Student: The target is a DUF1836 domain-containing protein from Erysipelotrichaceae: MENHALKELAIPRWEELPDLDLYMDQVLSYINSRLEPLSIGEEKTVLTSSMVNNYVKTNIVKPPVKKHYKRYHLAYLFVVMLMKRCFSLSEISRLIRVYSNIEDPERVSRDYNKFITVFESCLREMLETGHSDTEFIADPTLEQQIMINVIRTLCSKIWVQYSLRTVEENGTVTS

The starting design is a 73-residue minibinder: MLSIEKLKRKIEEIEDLIELYGNAIMNTSKRRLKKAEEAKSPEEKERILEDIEKFIKLQLRYLKNSIESVLEN

Modelled complex:
């Protein structure tokens, strides 16, 4: 996997998500094409129908309406697919409950955009400099501190996976 | 394509971006500047100062690109 592939990660913001009713296969295709850069070495980032069904069954993601998925399903699935890299489904359920403050749709879209923006910014910084200590939120509340640490954990894990692949490829090529 | 509601939404997203990157620049740079004041050598101090300027330029580039992306949608 090339350095530039991971740096080209561009998870859609809320306004860029399809505002259409989607069937399961379309959801999988949409999510997987945008998360492909996170498939590093043996670590694959692939959403399957059984995973989506399980997230609905465990109340991590709202059920579809008449077998159709909406923009908010895509947003939640992007976040879940990122968090799943480091956290159990039980932990993800608890984090979503803390993070999302579910009753305000406008707040959900803005919180989603902030999460993705901070995540991508931290990841780019990690890839450029090997660390990220950027303070995006002044005087964060406990809930905001939790979100920041989730993002840092994800970015650190991705950096390790990326760096290990690079070391292994260099050993393979030279040996 | 444009509507009052769509443009209002874009402005709100830009406000959030300015807040995020503004905090990044101000708070992070202030913390790192304190570290430069505590540097053990002139070489370490200069290195820290150069990294701060590079960091600010990078955050400004990200902010610019993010705002342009919002406006293009």
């Amino acid at each position: 996997m090339e350095n530039h592939a991971l740096k080209e990660l561009a998870i859609p913001r809320w306004e860029e998500l399809p505002d259409l009713d989607l069937y399961m296969d379309q959801v999988l295709s949409y999510i997987n094409s945008r998360l492909e850069p996170l498939s590093i070495g043996e670590e694959k980032t692939v959403l399957t129908s059984s995973m989506v069904n399980n997230y609905v069954k465990t109340n991590i993601v709202k059920p579809p309406v008449k077998k159709h998925y909406k923009r908010y399903h895509l947003a939640y699935l992007f976040v879940v697919m990122l968090m799943k890299r480091c956290f159990s489904l039980s932990e993800i359920s608890r984090l979503i409950r803390v993070y999302s403050n579910i009753e305000d749709p406008e707040r959900v879209s803005r919180d989603y955009n902030k999460f993705i923006t901070v995540f991508e910014s931290c990841l780019r910084e990690m890839l450029e400099t090997g660390h990220s200590d950027t303070e995006f939120i002044a005087d964060p509340t406990l809930e905001q501190q939790i979100m920041i640490n989730v993002i840092r954990t994800l970015c650190s894990k991705i950096w390790v996976q990326y760096s290990l692949r690079t070391v292994e490829e260099n050993g393979t090529v030279t040996s | 394509m444009l509507s009052i509601e769509k443009l209002k939404r874009k402005i709100e997203e830009i406000e959030d971006l300015i807040e995020l990157y503004g905090n990044a620049i101000m708070n992070t740079s202030k913390r790192r500047l304190k570290k430069a004041e505590e540097a053990k050598s002139p070489e370490e101090k200069e290195r820290i100062l150069e990294d701060i300027e590079k960091f600010i330029k990078l955050q400004l580039r990200y902010l610019k690109n993010s705002i342009e992306s919002v406006l293009e949608n």

Where do they meet?

Tutor: The binder's first helix runs past target E15 and R110, over a helical face bearing T117, V118 and S121, to a loop spanning D133 to F136. Its second helix lies near target R124 and T134. All structures and outcomes here are computed predictions, with no experimental check.

Student: The first mutant combines R9Y and L20F. Binder R9 forms a salt bridge with target E15 and a hydrogen bond with S109, while L20 rests against target K114, T117, V118 and F136. Gain, loss, or no real change in binding?

Tutor: A large predicted loss, so the starting design remains the current lead. No reliable binding pose emerges. Losing the salt bridge or crowding the leucine's site could each be responsible.

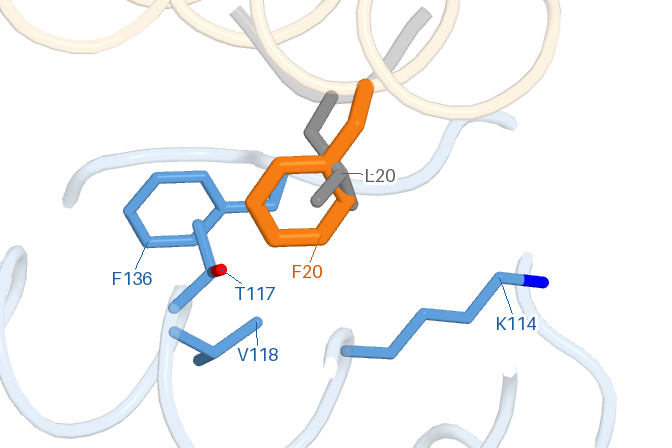
L20F beside target K114, T117, V118 and F136, with the old side chain gray, the new one orange and target residues blue. These views use one predicted model apiece and draw its polar contacts as dashes; the text goes by what most predictions agree on, which may be fewer bonds.

Student: Next come R9K and F55L, at that same arginine and at a second-helix ring touching target T134. Does the binder bind more or less avidly?

Tutor: Less avidly, the prediction suggests. K9 pairs with target E106 instead of E15, and L55 only grazes the target. Keeping the charge may not preserve arginine's contacts, but the smaller residue at 55 could also explain the loss.

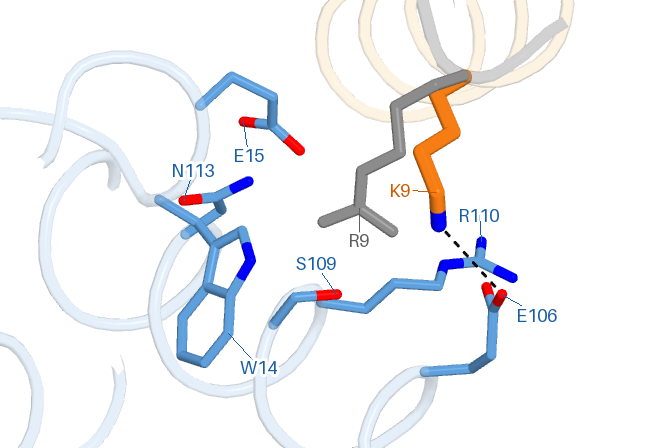
R9K with target E15, E106, S109 and their neighbors.

Student: Binder Y62, on the second helix, lies against target R124. After Y62F, how well does it bind?

Tutor: Probably better than before, and this becomes the current lead. F62 contacts target S121, R124 and E125, while binder R61 gains a salt bridge with target E128. Without its hydroxyl, the ring may settle more easily against the carbon portions of those side chains.

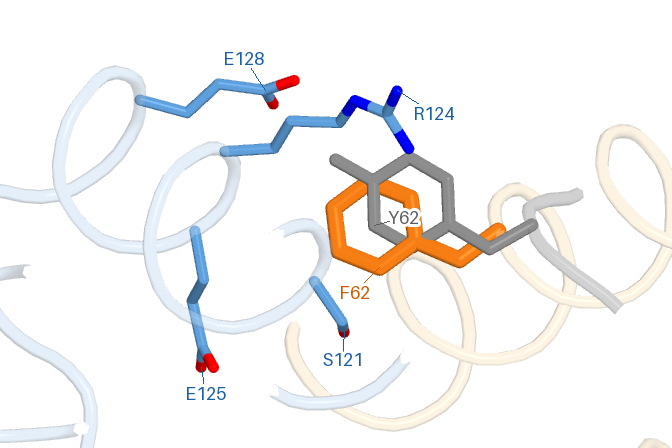
Y62F with target S121, R124, E125 and E128.

Student: Binder Y21, on the first helix, touches target T117, S121 and F136. If we swap in Y21H, does the binder hold on any differently?

Tutor: Yes, it is predicted to lose much of its hold, so Y21 stays. Histidine hardly reaches T117 and S121, and binder L20 also loses contact with target F136. The smaller, more polar ring probably covers this patch poorly.

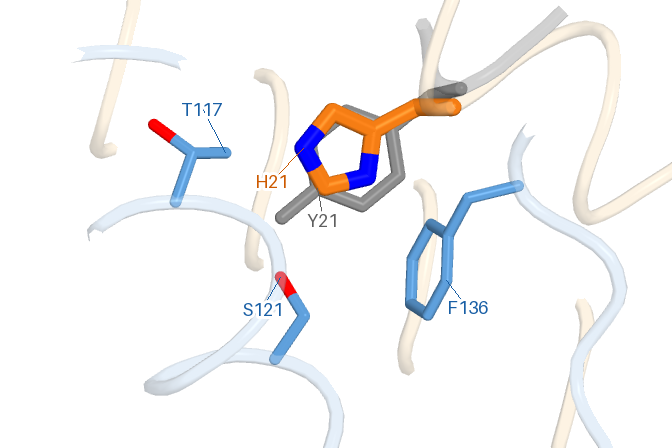
Y21H with target T117, S121 and F136.

Student: Binder N65, on the second helix, has no lasting target contact. N65E: keep or toss?

Tutor: Keep; predicted binding improves, making this the current lead. E65 forms a salt bridge with target R124. Binder R61 now sits near that arginine too, but the new charge pair apparently outweighs any repulsion.

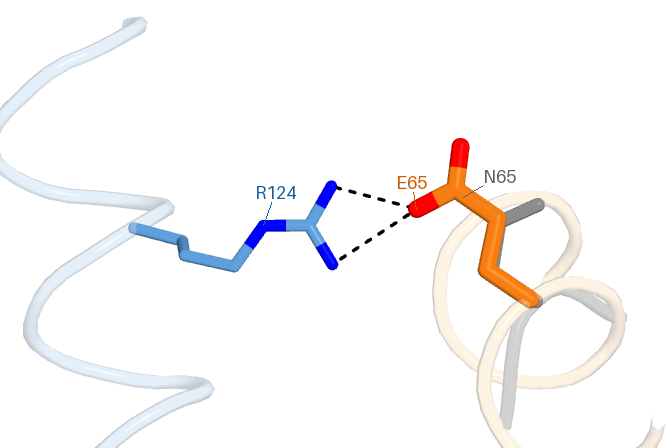
N65E with target R124.

Student: Now A24V with R31L, both on the first helix. A24 sits against target F136. R31 forms salt bridges with target D133 and E135 and a hydrogen bond to the D133 backbone. What happens to target engagement?

Tutor: It is probably far weaker, and neither change stays. The complex has no dependable pose. Valine may crowd F136, and leucine cannot pair with the acidic loop, but their effects can't be separated.

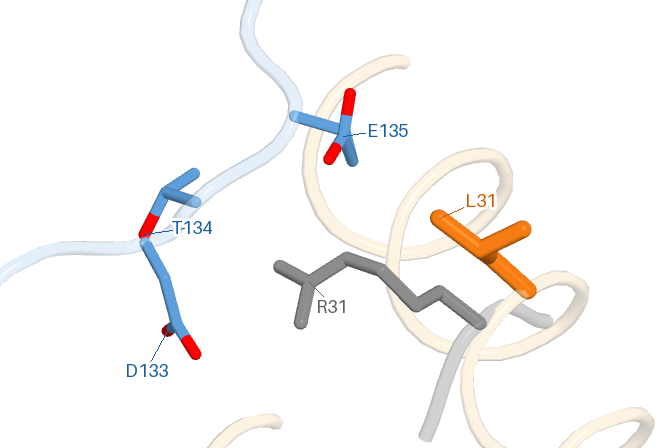
R31L with target D133, T134 and E135.

Student: The binder's last residue, N73, touches and hydrogen-bonds to target E16. Say we introduce N73Q. Gain, loss, or no real change?

Tutor: No real change is predicted, so N73 stays. Glutamine still touches E16, without the hydrogen bond, and binder R9 loses its salt bridge to target E15. Neither bond seems decisive here.

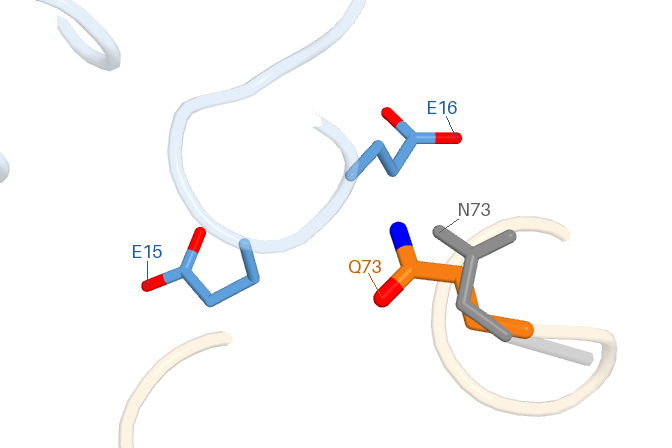
N73Q with target E15 and E16.

Student: What about E13Q with S69R? Binder E13, on the first helix, presses against the like-charged target E15, and S69, on the second, just brushes target E16. More or less avid binding?

Tutor: More avid, by prediction, and both changes enter the current lead. Q13 hydrogen-bonds to E15. R69 forms a salt bridge with E16 and hydrogen bonds to the backbone of target A10 and I11, despite the nearby positive charge of target R13. Relieving repulsion and adding an anchor could both help.

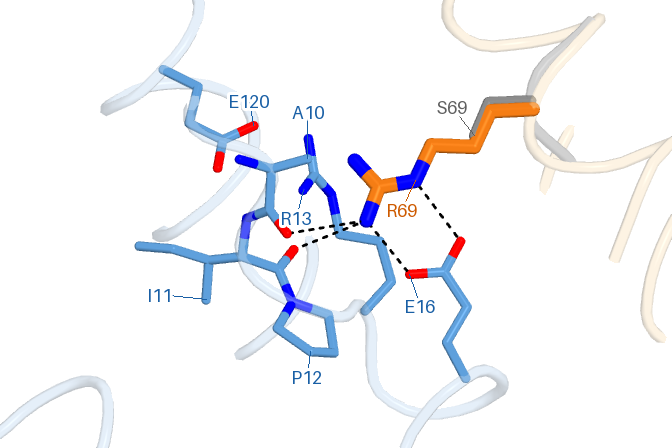
S69R with target A10, I11, E16 and their neighbors.

Student: Binder L58, on the second helix, leans on target E125. After L58F, how well does it bind?

Tutor: Probably less well, so leucine stays. F58 reaches target R124, E125 and E128, but binder F62 loses its contact with E125. The extra bulk may disturb a neighbor that already fits.

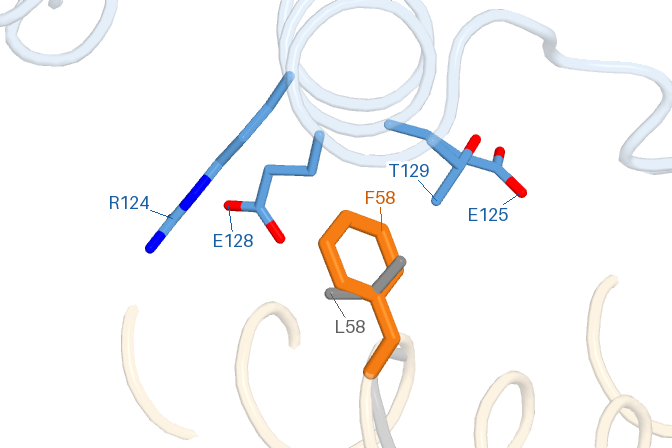
L58F with target R124, E125, E128 and T129.

Student: Next door, binder Q59 only skims target S121, E125 and T134. Does Q59M alter the hold?

Tutor: Not really; the predicted hold is the same, and Q59 stays. Methionine skims the same residues, so a greasier side chain seems to have little to grip here.

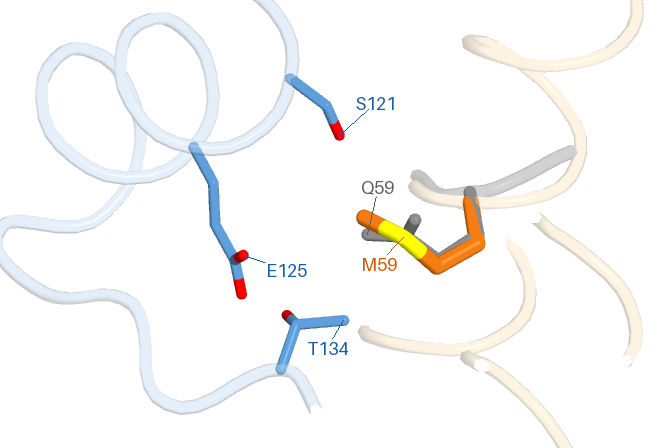
Q59M with target S121, E125 and T134.

Student: Binder F62 lies across target S121, R124 and E125. F62M: keep or toss?

Tutor: Toss; computed binding worsens. Methionine retains S121 and R124 but misses E125, and the binder's contacts with the target loop shift. Together with the tyrosine result, this suggests that the spot suits a flat, nonpolar ring.

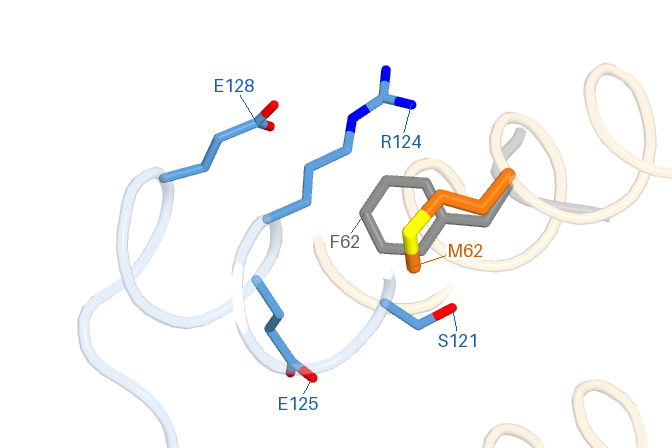
F62M with target S121, R124, E125 and E128.

Student: N73Q comes up again, now with R69 present and binder N73 scarcely touching target E15 and E16. What do you expect for engagement?

Tutor: Probably no change, so N73 remains. Q73 rests against E16, and binder R9 again loses its salt bridge. The chain end appears to tolerate either amide.

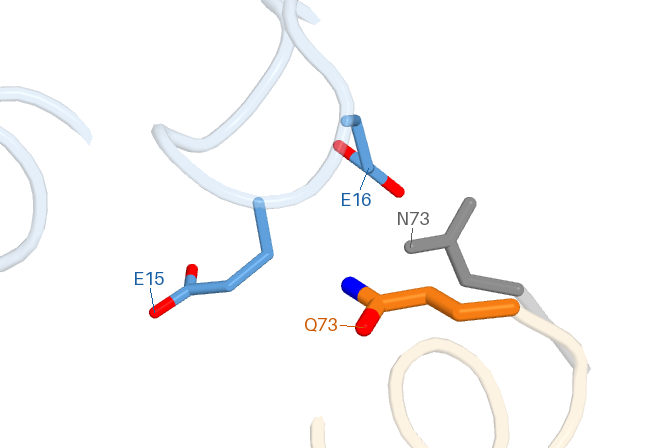
N73Q with target E15 and E16.

Student: Binder E12, on the first helix, makes no persistent target contact in the current lead. With E12Q, gain, loss, or no real change?

Tutor: No real change in predicted binding, and E12 stays. Q12 only brushes target R110. Removing a charge probably matters little this far to the edge of the interface.

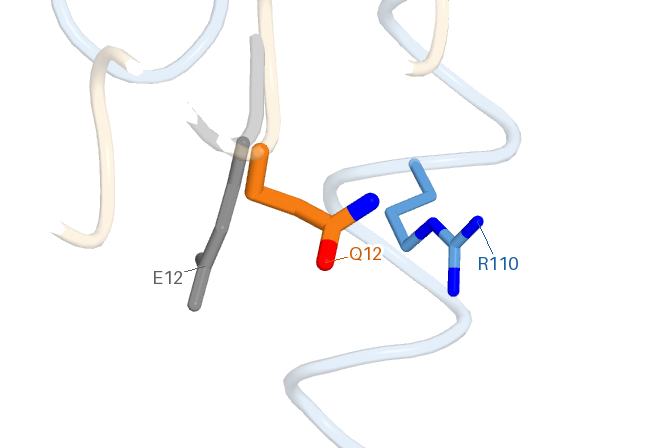
E12Q with target R110.

Student: Then Q13E with F55N. Binder Q13 hydrogen-bonds to target E15, and F55 touches target T134. Does it bind more or less avidly?

Tutor: Far less avidly, it is predicted, so both changes are dropped. E13 again puts two negative charges together, and N55 makes only glancing contact with target E125 and T134. Repulsion and lost packing may both contribute.

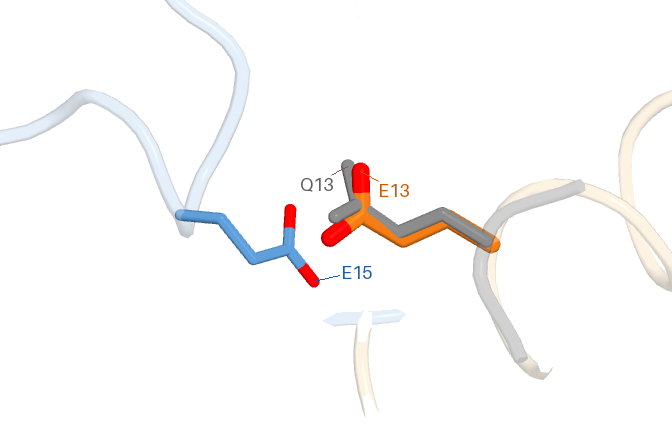
Q13E with target E15.

Student: Consider Y21E with R61Q. Binder Y21 now touches target T117 and S121, while R61 pairs with target E128 and lies near R124. How well does this mutant bind?

Tutor: Probably less well than the current lead. E21 hydrogen-bonds to S121 but gives up the ring's packing, and Q61 loses the salt bridge. Either sacrifice could outweigh the new bond.

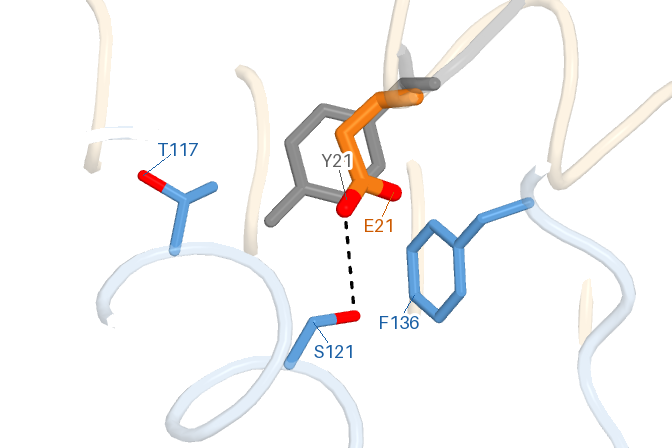
Y21E with target T117, S121 and F136.

Student: Another mutant pairs Y21F, at that same tyrosine, with E65S, at the binder glutamate that pairs with target R124. Any difference in hold?

Tutor: Yes, the modelled hold weakens, and neither change stays. F21 still touches target T117 and S121 and adds F136, whereas S65 hardly reaches R124. The missing salt bridge is the likelier cause, given the earlier N65E result, but a role for the tyrosine hydroxyl isn't excluded.

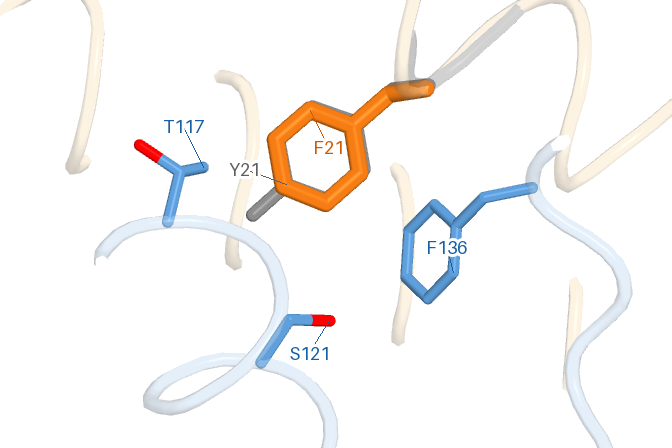
Y21F with target T117, S121 and F136.

Student: Binder R69 pairs with target E16 and bonds to the backbone of A10 and I11. R69F: keep or toss?

Tutor: Toss; binding is expected to worsen. Phenylalanine rests on E16 but can make neither the salt bridge nor the hydrogen bonds. This single change suggests that arginine's polar tip matters more than bulk.

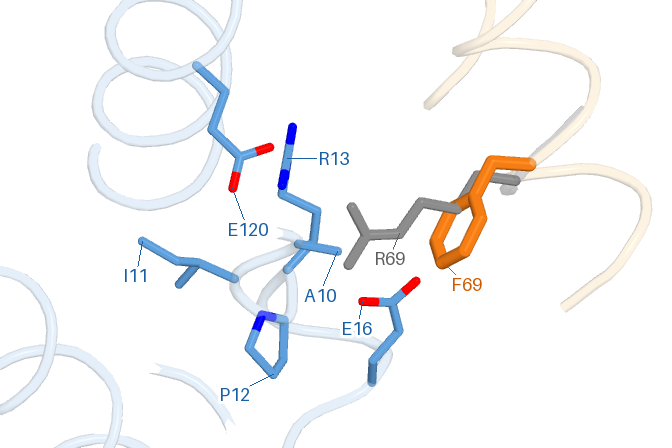
R69F with target A10, I11, E16 and their neighbors.

Student: Take R31M with R61Y. Binder R31 pairs with target D133 and E135, and R61 with target E128. What follows for engagement?

Tutor: Probably weaker engagement, so both arginines stay. M31 barely reaches the acidic loop, and Y61 just grazes target R124. Losing the salt bridges plausibly explains it, though each position's share is unknown.

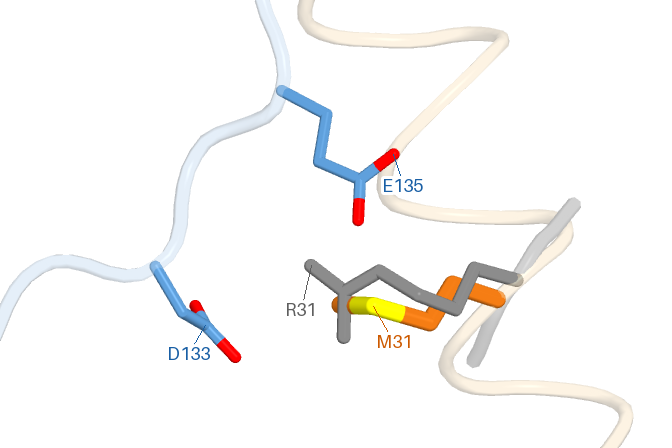
R31M with target D133 and E135.

Student: Which design comes out best overall?

Tutor: The one carrying E13Q, Y62F, N65E and S69R, which has a confidently modelled interface and is predicted to bind far better than the start: MLSIEKLKRKIEQIEDLIELYGNAIMNTSKRRLKKAEEAKSPEEKERILEDIEKFIKLQLRFLKESIERVLEN

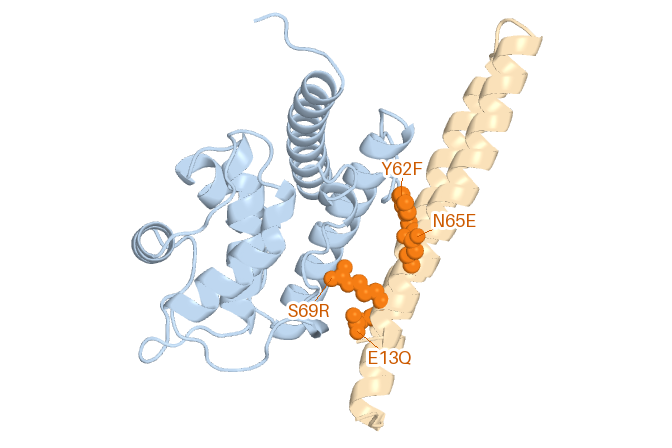
The final complex, with the target pale blue, the binder pale orange and side chains that differ from the start as orange spheres.

Student: So what does this target want from a binder?

Tutor: The predictions favor a packed center bordered by complementary charges. At the center, binder Y21 covers target T117 and S121, and F62 lays a nonpolar ring across S121, R124 and E125, with leucine preferred beside it at 58. Binder L20 and A24 against target F136, and F55 against T134, also look worth retaining, though they only ever change alongside another residue.

Around that center, the clearest preferences are glutamate at binder position 65 for target R124, and arginine at 69 for target E16 and the nearby backbone. With less certainty, the predictions favor neutral glutamine at 13 and arginine at 9 beside target E15, arginine at 31 for D133 and E135, and arginine at 61 for E128.

They argue against histidine at binder position 21, extra bulk at 58, methionine at 62, a ring at 69 and, more tentatively, an acid facing target E15. The substitutions at binder positions 12, 59 and 73 make little predicted difference.